Mutating a minibinder against twitching motility protein PilT

The target is twitching motility protein PilT from Verrucomicrobiota, or possibly one domain of it: MRLVIDTNILVSALRSSQGASRAVLNLLYENPQGFTPVLSVPLYHEYQDVLCRPGMVPIPRKDIMAFCRAFAAMSVHQPIYFLWRPQLPDPKDEMALELAVAAGADYIITHNISDFPITSHFGVTALTPGKFLSQIHIKTP

The starting binder is a 66-residue miniprotein: MEKVIKALERFLERRGLTLENVKAAYQDPENPNKFNFEIITKKGRRLLYSVFIRPDGEVVPMVMPL

The predicted pose of the binder on its target:
């Protein structure tokens, strides 16, 4: 199955040593062929921009950049070849939806499901990390 | 250093791993408050487990794939 990881999941995972966002990342690390993150150039740049904001995560900038490179290296890269017509109010959420549609992703993992009200029209389901883990029957740590 | 080792042991236990899975352990050459542990999981996945020591003595772990 293919997953789009919303930026706020990485923020939560890097702010806390536990919790559902961290458990999702650990699942991806252990079984990347079963649970495959997908990534686009715009989403990768958003990861860098957001995670490096002062006070966003308690990790030095160079280590955040190393994390972003490692996450990208384990992800399937999806080029965007077509003009995407806006479907959502927020341009940053458009990036995640556009990627999910182009890559044939099953899920968008996000804390803010309400940001993705029309994903079912594209065969994509937005889930919180806790709901995702429950749906695949993995207990959070 | 005790908090660093405790964090590592907890991480290993949750994943069903032991110290035998830790293939390298070193202080980061550019950050004296960062300690790195290279781990190979039972499935052969290579991970970098890093622990940052904050000024208040608390530890912040970070895991990334290698």
């Amino acid at each position: 199955m293919r997953l789009v990881i919303d930026t706020n999941i990485l923020v939560s995972a890097l702010r806390s040593s536990q919790g559902a966002s961290r458990a999702v990342l650990n699942l991806l690390y252990e079984n990347p062929q079963g649970f495959t993150p997908v990534l686009s150039v715009p989403l990768y740049h958003e990861y860098q921009d957001v995670l490096c904001r002062p006070g966003m995560v308690p990790i030095p900038r160079k280590d955040i950049m190393a994390f972003c490179r490692a996450f990208a290296a384990m992800s399937v890269h999806q080029p965007i070849y077509f003009l995407w017509r806006p479907q959502l109010p927020d341009p940053k959420d458009e990036m995640a939806l556009e990627l999910a549609v182009a890559a044939g992703a099953d899920y968008i993992i996000t804390h803010n499901i309400s940001d993705f009200p029309i994903t079912s029209h594209f065969g994509v389901t937005a889930l919180t990390p806790g709901k995702f883990l429950s749906q695949i029957h993995i207990k959070t740590p | 250093m005790e908090k660093v080792i405790k964090a590592l042991e907890r991480f290993l236990e949750r994943r069903g791993l032991t110290l035998e899975n830790v293939k390298a352990a070193y202080q980061d050459p550019e950050n004296p408050n960062k300690f790195n542990f290279e781990i190979i999981t039972k499935k052969g996945r290579r991970l970098l487990y890093s622990v940052f020591i904050r000024p208040d003595g608390e530890v912040v772990p970070m895991v990334m794939p290698l």

On the target, the site includes a largely nonpolar surface formed by Tyr29, Ala66, Phe67, Ala70, Met74 and the Pro58 to Pro60 loop, along with polar residues such as Ser17, Arg22, Asn26 and Asp63. The binder meets it mainly with its first helix and its third and fourth strands. All structures and binding effects here come from computational prediction, not measurement. Each variant is built from and compared with the template, the best design so far, and every mutation is in the binder.

What does Pro61→Ile do? The proline, in the fourth strand, rests against target Ser17 and hydrogen-bonds through its backbone to target Arg22. Predicted affinity rises sharply, and this variant becomes the template. Isoleucine keeps the backbone bond, while binder Phe11 now meets target Ser17 and Arg22. Binder Met62 shifts from target Leu14 to Asp63, and binder Arg15 loses its salt bridge to target Glu30. A beta-branched residue suits a strand better than proline, so the gain may come from how the binder settles onto the site.

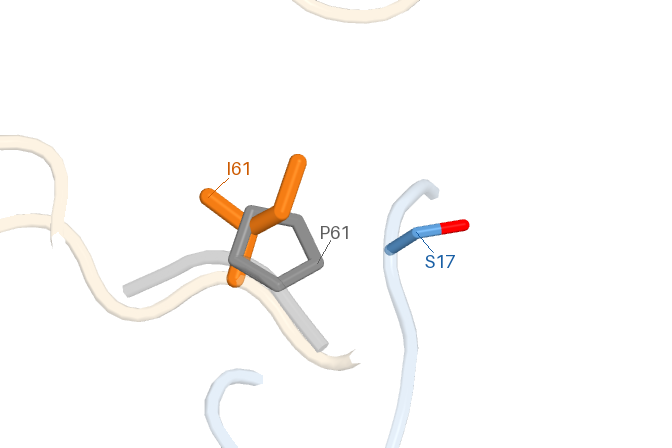
Pro61→Ile beside target Ser17, with the old side chain in gray, the new one in orange and target residues in blue. Throughout, dashed lines are the polar contacts of just the one model drawn; the text follows the consensus of the predictions, so the two can differ.

How does Lys6→Arg + Phe11→Tyr + Arg54→Leu fare? In the first helix, Lys6 has no lasting target contact and Phe11 touches target Ser17 and Arg22; in the third strand, Arg54 lies against target Pro58. The modelled interface improves, and all three mutations are carried forward. Tyr11 stays on Ser17 and hydrogen-bonds to target Arg22 and Asn26, Leu54 offers Pro58 a nonpolar partner, and Arg6 remains uninvolved. The added hydroxyl is a plausible contributor, but the credit cannot be divided.

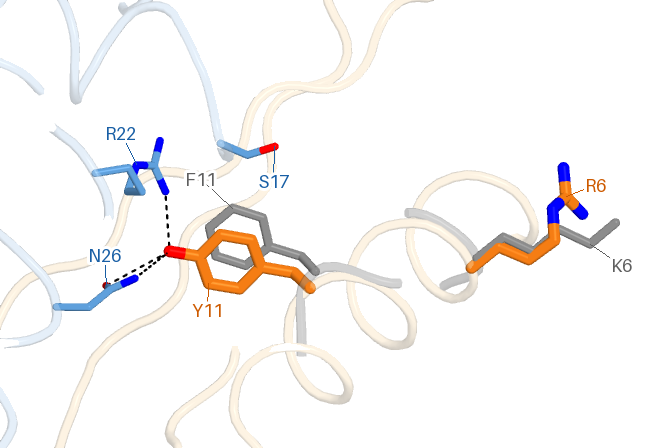
Phe11→Tyr and Lys6→Arg, with target Ser17, Arg22 and Asn26.

Does Ile53→Val matter? This third-strand isoleucine makes no persistent contact with the target. The mutation is predicted to be tolerated, with no clear gain, so the template stays. Valine likewise stays off the target, and binder Leu54 loses touch with target Pro58, apparently at little cost.

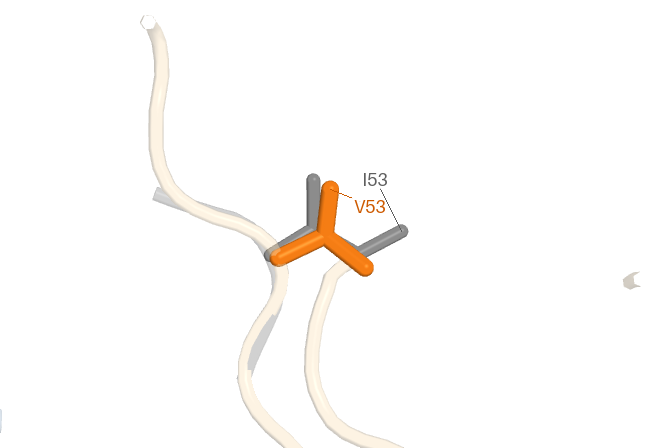
Ile53→Val, with no target residue near enough to be drawn.

What about Val63→Pro? The valine, in the fourth strand, lies against target Tyr29 and forms a backbone hydrogen bond with it. Predicted affinity is about level, and valine is retained. Proline preserves both interactions and reaches target Arg22, while binder Arg14 and Lys43 gain hydrogen bonds to target Ser17 and Asn31. However, binder Met62 and Pro65 part from target Phe67 and Met74, so gains and losses may cancel.

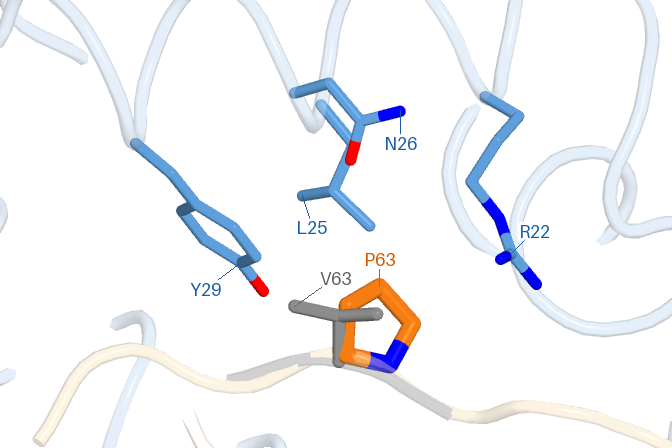
Val63→Pro among target Arg22, Leu25, Asn26 and Tyr29.

What follows from Phe52→Tyr? This third-strand ring sits against target Ile59, Pro60 and Asp63. The change is computed to be strongly unfavorable. Tyrosine keeps the loop contacts and hydrogen-bonds to Asp63, but packing is lost between binder Lys34, Thr41 and Val60 and target Asp63, Glu30 and Ile59, respectively. Accommodating the hydroxyl probably disturbs the fit by more than the new bond repays.

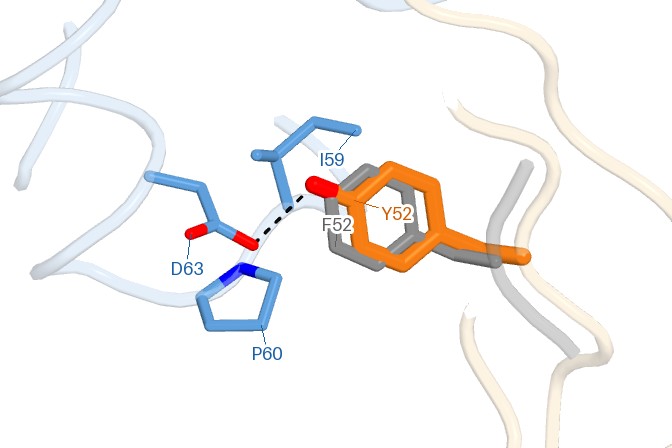
Phe52→Tyr with target Ile59, Pro60 and Asp63.

How does the binder respond to Pro65→Gln? This fourth-strand proline nestles among target Tyr29, Ala70 and Met74. The modelled interface deteriorates severely. No reliable bound arrangement emerges, so new contacts cannot be described, but a flexible polar side chain seems a poor replacement for a compact ring on this nonpolar patch.

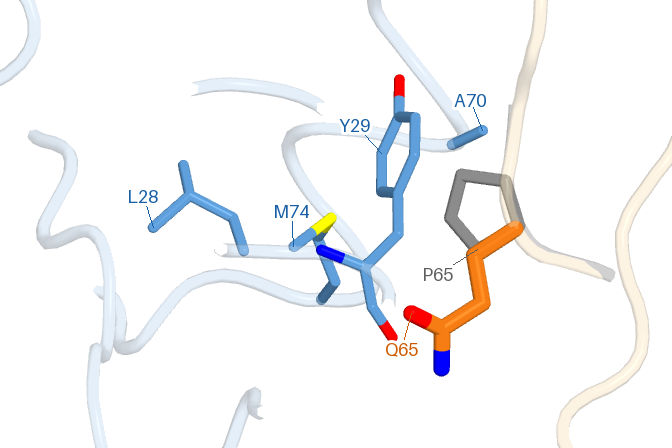
Pro65→Gln overlaid on the template's pose, with target Leu28, Tyr29, Ala70 and Met74.

What happens with Lys43→His + Phe52→Gln + Met64→Tyr? Lys43, in a loop, only grazes target Glu30; Phe52 covers target Ile59, Pro60 and Asp63; and Met64, in the fourth strand, contacts target Ala66, Phe67 and Ala70. Predicted affinity falls steeply, and the binder cannot be placed with confidence. Glutamine removes nonpolar surface, and tyrosine may be too bulky for methionine's place, though no single mutation can be blamed.

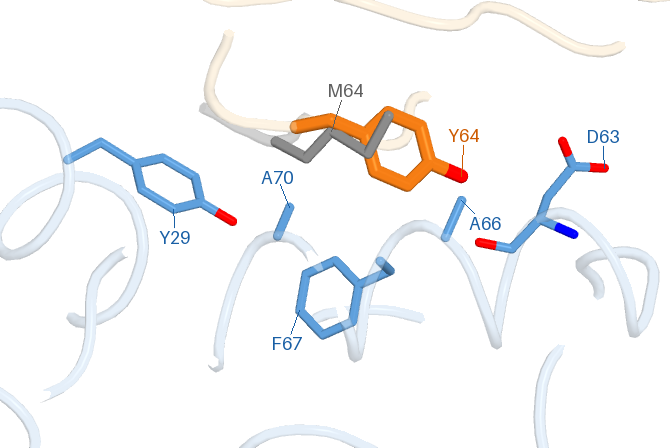
Met64→Tyr overlaid on the template's pose, with target Tyr29, Asp63, Ala66, Phe67 and Ala70.

What is the effect of Pro65→Ile? Here a nonpolar residue replaces the proline that touches target Tyr29, Ala70 and Met74. It is predicted to be highly damaging and leaves the binding mode uncertain. Hydrophobicity alone appears insufficient, which suggests that proline's shape or its restraint on the backbone matters.

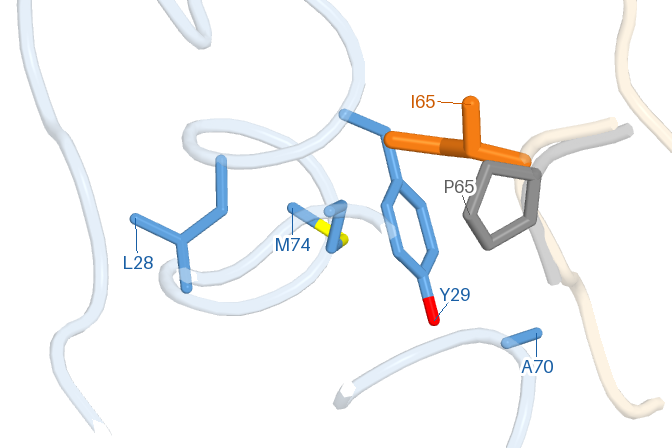
Pro65→Ile superimposed on the template's pose, near target Leu28, Tyr29, Ala70 and Met74.

Where does Tyr11→Gly + Arg14→Ile + Pro65→Ala lead? Tyr11 engages target Ser17, Arg22 and Asn26, its helix neighbor Arg14 touches target Gln18, and Pro65 meets target Tyr29, Ala70 and Met74. The combination is computed to be very unfavorable, with no dependable model of the complex. Glycine removes the tyrosine's hydrogen bonds and may loosen the helix, while alanine lacks proline's ring, but their effects cannot be separated from that of Ile14.

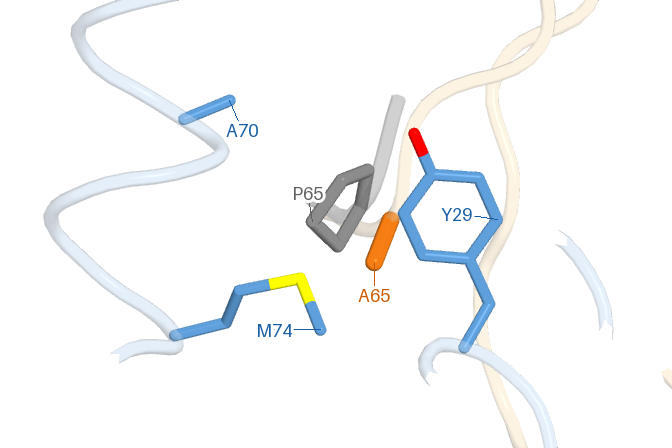
Pro65→Ala overlaid on the template's pose, with target Tyr29, Ala70 and Met74.

How does Tyr11→Asn compare? The tyrosine leans on target Ser17 and hydrogen-bonds to target Arg22 and Asn26. Predicted affinity drops a long way. Asparagine bonds only to the backbone of Ser17, and new polar contacts from binder Arg15 and Lys43 do not compensate. The position seems to need the ring's reach and surface as well as a polar tip.

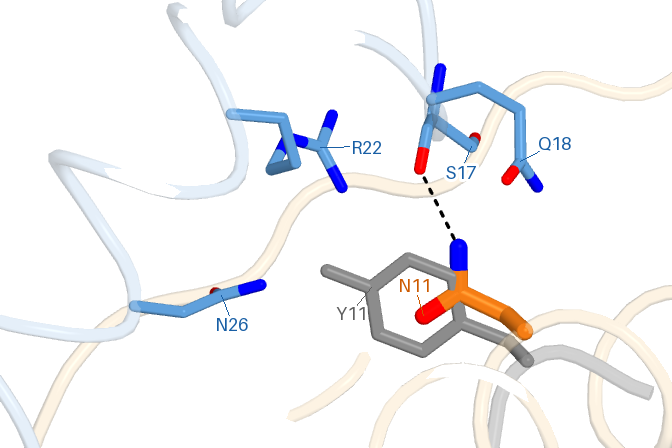
Tyr11→Asn with target Ser17, Gln18, Arg22 and Asn26.

What comes of Tyr11→Asp + Phe52→Ile + Met62→Val? Tyr11 bonds to target Arg22 and Asn26, Phe52 rests on target Ile59, Pro60 and Asp63, and fourth-strand Met62 touches target Ile59, Asp63 and Phe67. The modelled interface deteriorates greatly, and no trustworthy placement is found. All three replacements are shorter and may leave gaps, although their individual costs are unknown.

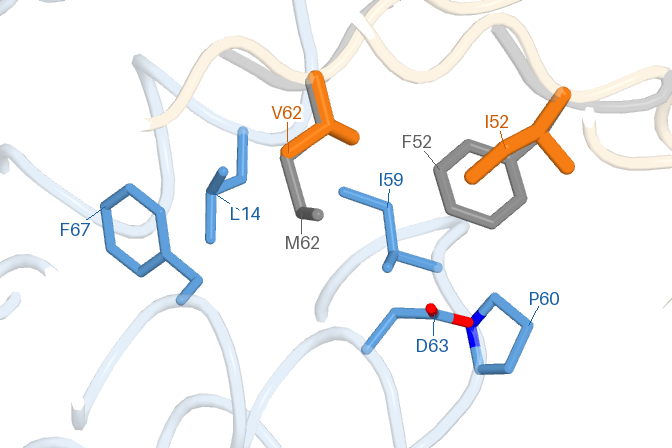
Met62→Val and Phe52→Ile overlaid on the template's pose, with target Leu14, Ile59, Pro60, Asp63 and Phe67.

What does Arg45→Trp bring? The arginine, in the third strand, lies against target Pro32. The swap is predicted to be severely damaging. Tryptophan touches both Pro32 and target Glu30, and some polar contacts appear elsewhere, but binder Thr41 and Val60 separate from target Glu30 and Ile59. The bulky ring may shift the binder, though the contacts do not explain so large a loss.

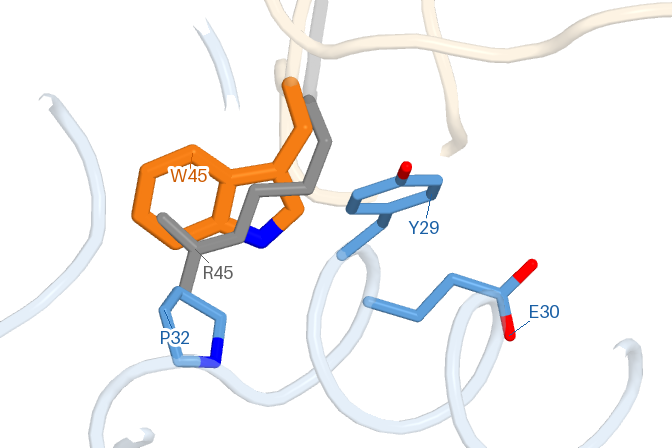
Arg45→Trp beside target Tyr29, Glu30 and Pro32.

How does Leu47→Phe + Phe52→Leu + Leu54→Ile turn out? Along the third strand, Leu47 meets target Tyr29, Phe52 meets target Ile59, Pro60 and Asp63, and Leu54 meets target Pro58. Predicted affinity falls heavily, and the binder's position becomes uncertain. Each residue remains nonpolar, so side-chain shape probably matters somewhere in this set.

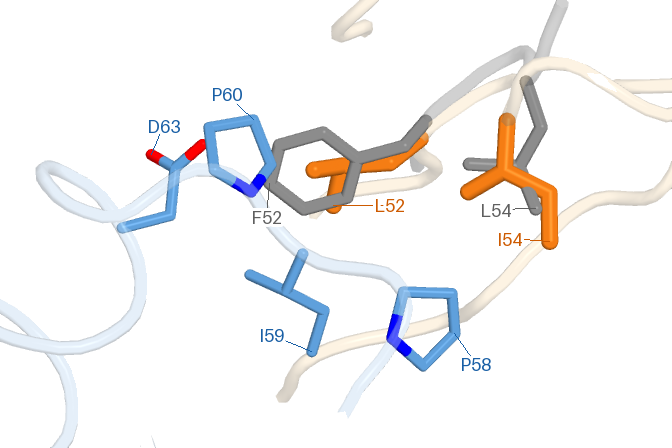
Phe52→Leu and Leu54→Ile with target Pro58, Ile59, Pro60 and Asp63.

And Leu47→Phe alone? The leucine's partner is target Tyr29. This mutation is computed to be unfavorable, though less so than the triple. Phenylalanine still touches Tyr29 and binder Arg15 and Arg45 gain polar contacts, but binder Thr41, Arg45 and Val60 lose their packing against target Glu30, Pro32 and Pro58. The larger ring may push nearby surfaces out of register.

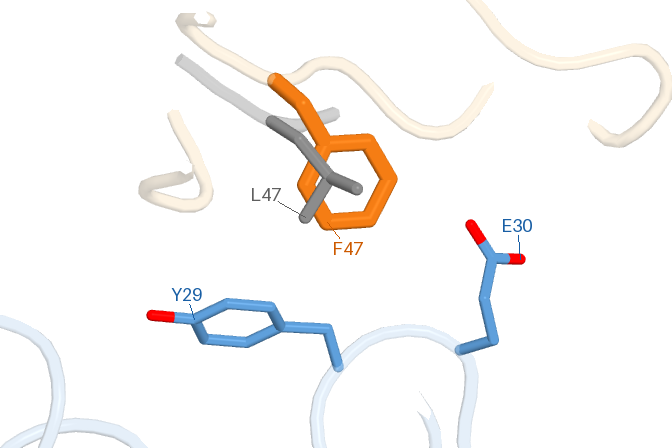
Leu47→Phe next to target Tyr29 and Glu30.

What changes with Arg15→Leu? In the template, this first-helix arginine rests against target Asn26. The mutation is predicted to be advantageous, and the variant becomes the new template. Leucine keeps that contact, while binder Arg14 and Thr41 let go of target Gln18 and Glu30. No added contact explains the gain; leucine may simply provide similar packing with less flexibility and no charge to desolvate.

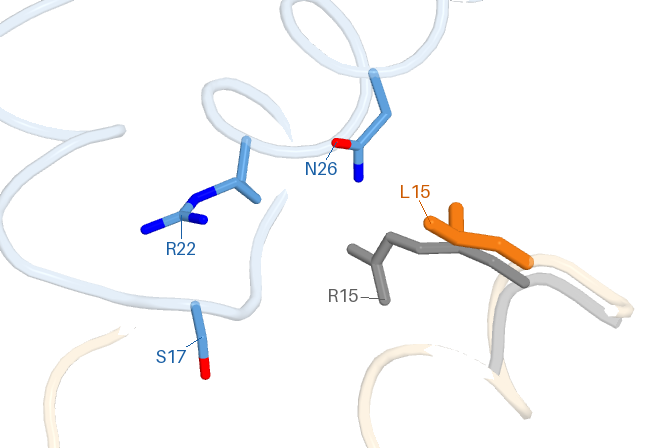
Arg15→Leu with target Ser17, Arg22 and Asn26.

How does Val63→Pro behave on this template? The valine still has its packing and backbone hydrogen bond with target Tyr29. This time the modelled interface deteriorates, and valine stays. Proline again keeps both and adds target Arg22, while binder Met62 and Pro65 again lose target Phe67 and Met74. Binder Thr41 regains target Glu30, but no new hydrogen bonds appear, which may leave those losses uncompensated.

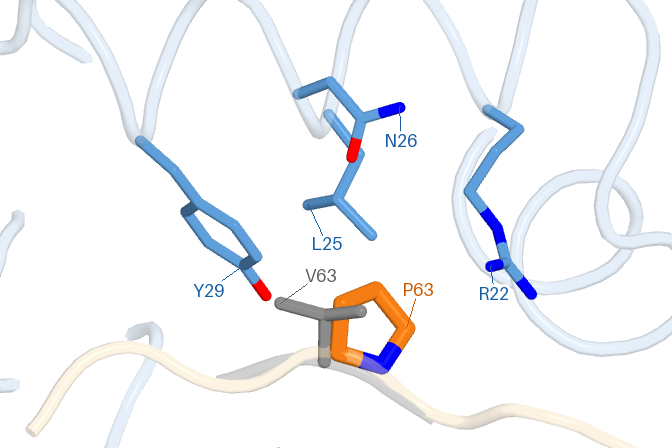
Val63→Pro with target Arg22, Leu25, Asn26 and Tyr29.

What results from Tyr49→Phe? This third-strand tyrosine has no sustained contact with the target. Removing its hydroxyl is computed to be strongly unfavorable, and no convincing bound arrangement remains. Interface contacts offer no explanation; the hydroxyl may support the binder's own fold.

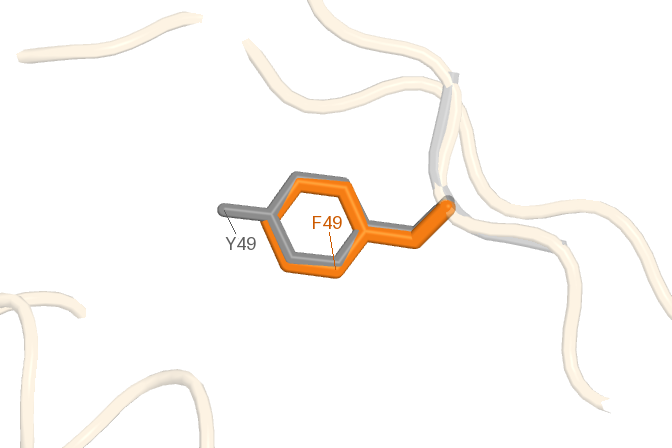
Tyr49→Phe overlaid on the template's pose, with no target residue near enough to be drawn.

The best design overall carries Lys6→Arg + Phe11→Tyr + Arg15→Leu + Arg54→Leu + Pro61→Ile. Its interface is modelled with confidence, and its predicted affinity is far above that of the start. Its sequence is: MEKVIRALERYLERLGLTLENVKAAYQDPENPNKFNFEIITKKGRRLLYSVFILPDGEVVIMVMPL

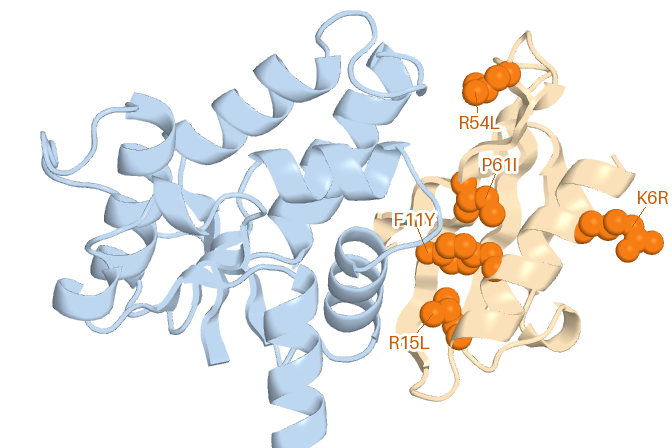
The whole final complex, with the target in pale blue, the binder in pale orange and side chains that differ from the start as orange spheres.

What, then, does this target want from a binder? The predictions favor a closely fitted nonpolar sheet. Binder Phe52, Leu54 and Val60 cover the target's Pro58 to Pro60 loop, binder Met62 and Met64 lie around target Phe67, and binder Leu47 and Pro65 meet target Tyr29. The strand-friendly binder residues Ile61 and Val63 hydrogen-bond through their backbones to target Arg22 and Tyr29. On the polar side, the favored design uses Tyr11 to reach target Arg22 and Asn26, with its own Leu15 alongside, and retains salt bridges from binder Glu30 and Lys34 to target Lys62 and Asp63, which no variant tests directly.

Within the binder, the predictions argue against extra bulk at 45 or 47, a hydroxyl on Phe52, a short side chain at 11 and removal of the Tyr49 hydroxyl. They treat proline according to its position, favoring it at 65, preferring isoleucine at 61, and finding it neutral or unfavorable at 63 depending on the template. They also give little reward for new hydrogen bonds that come at the expense of existing packing.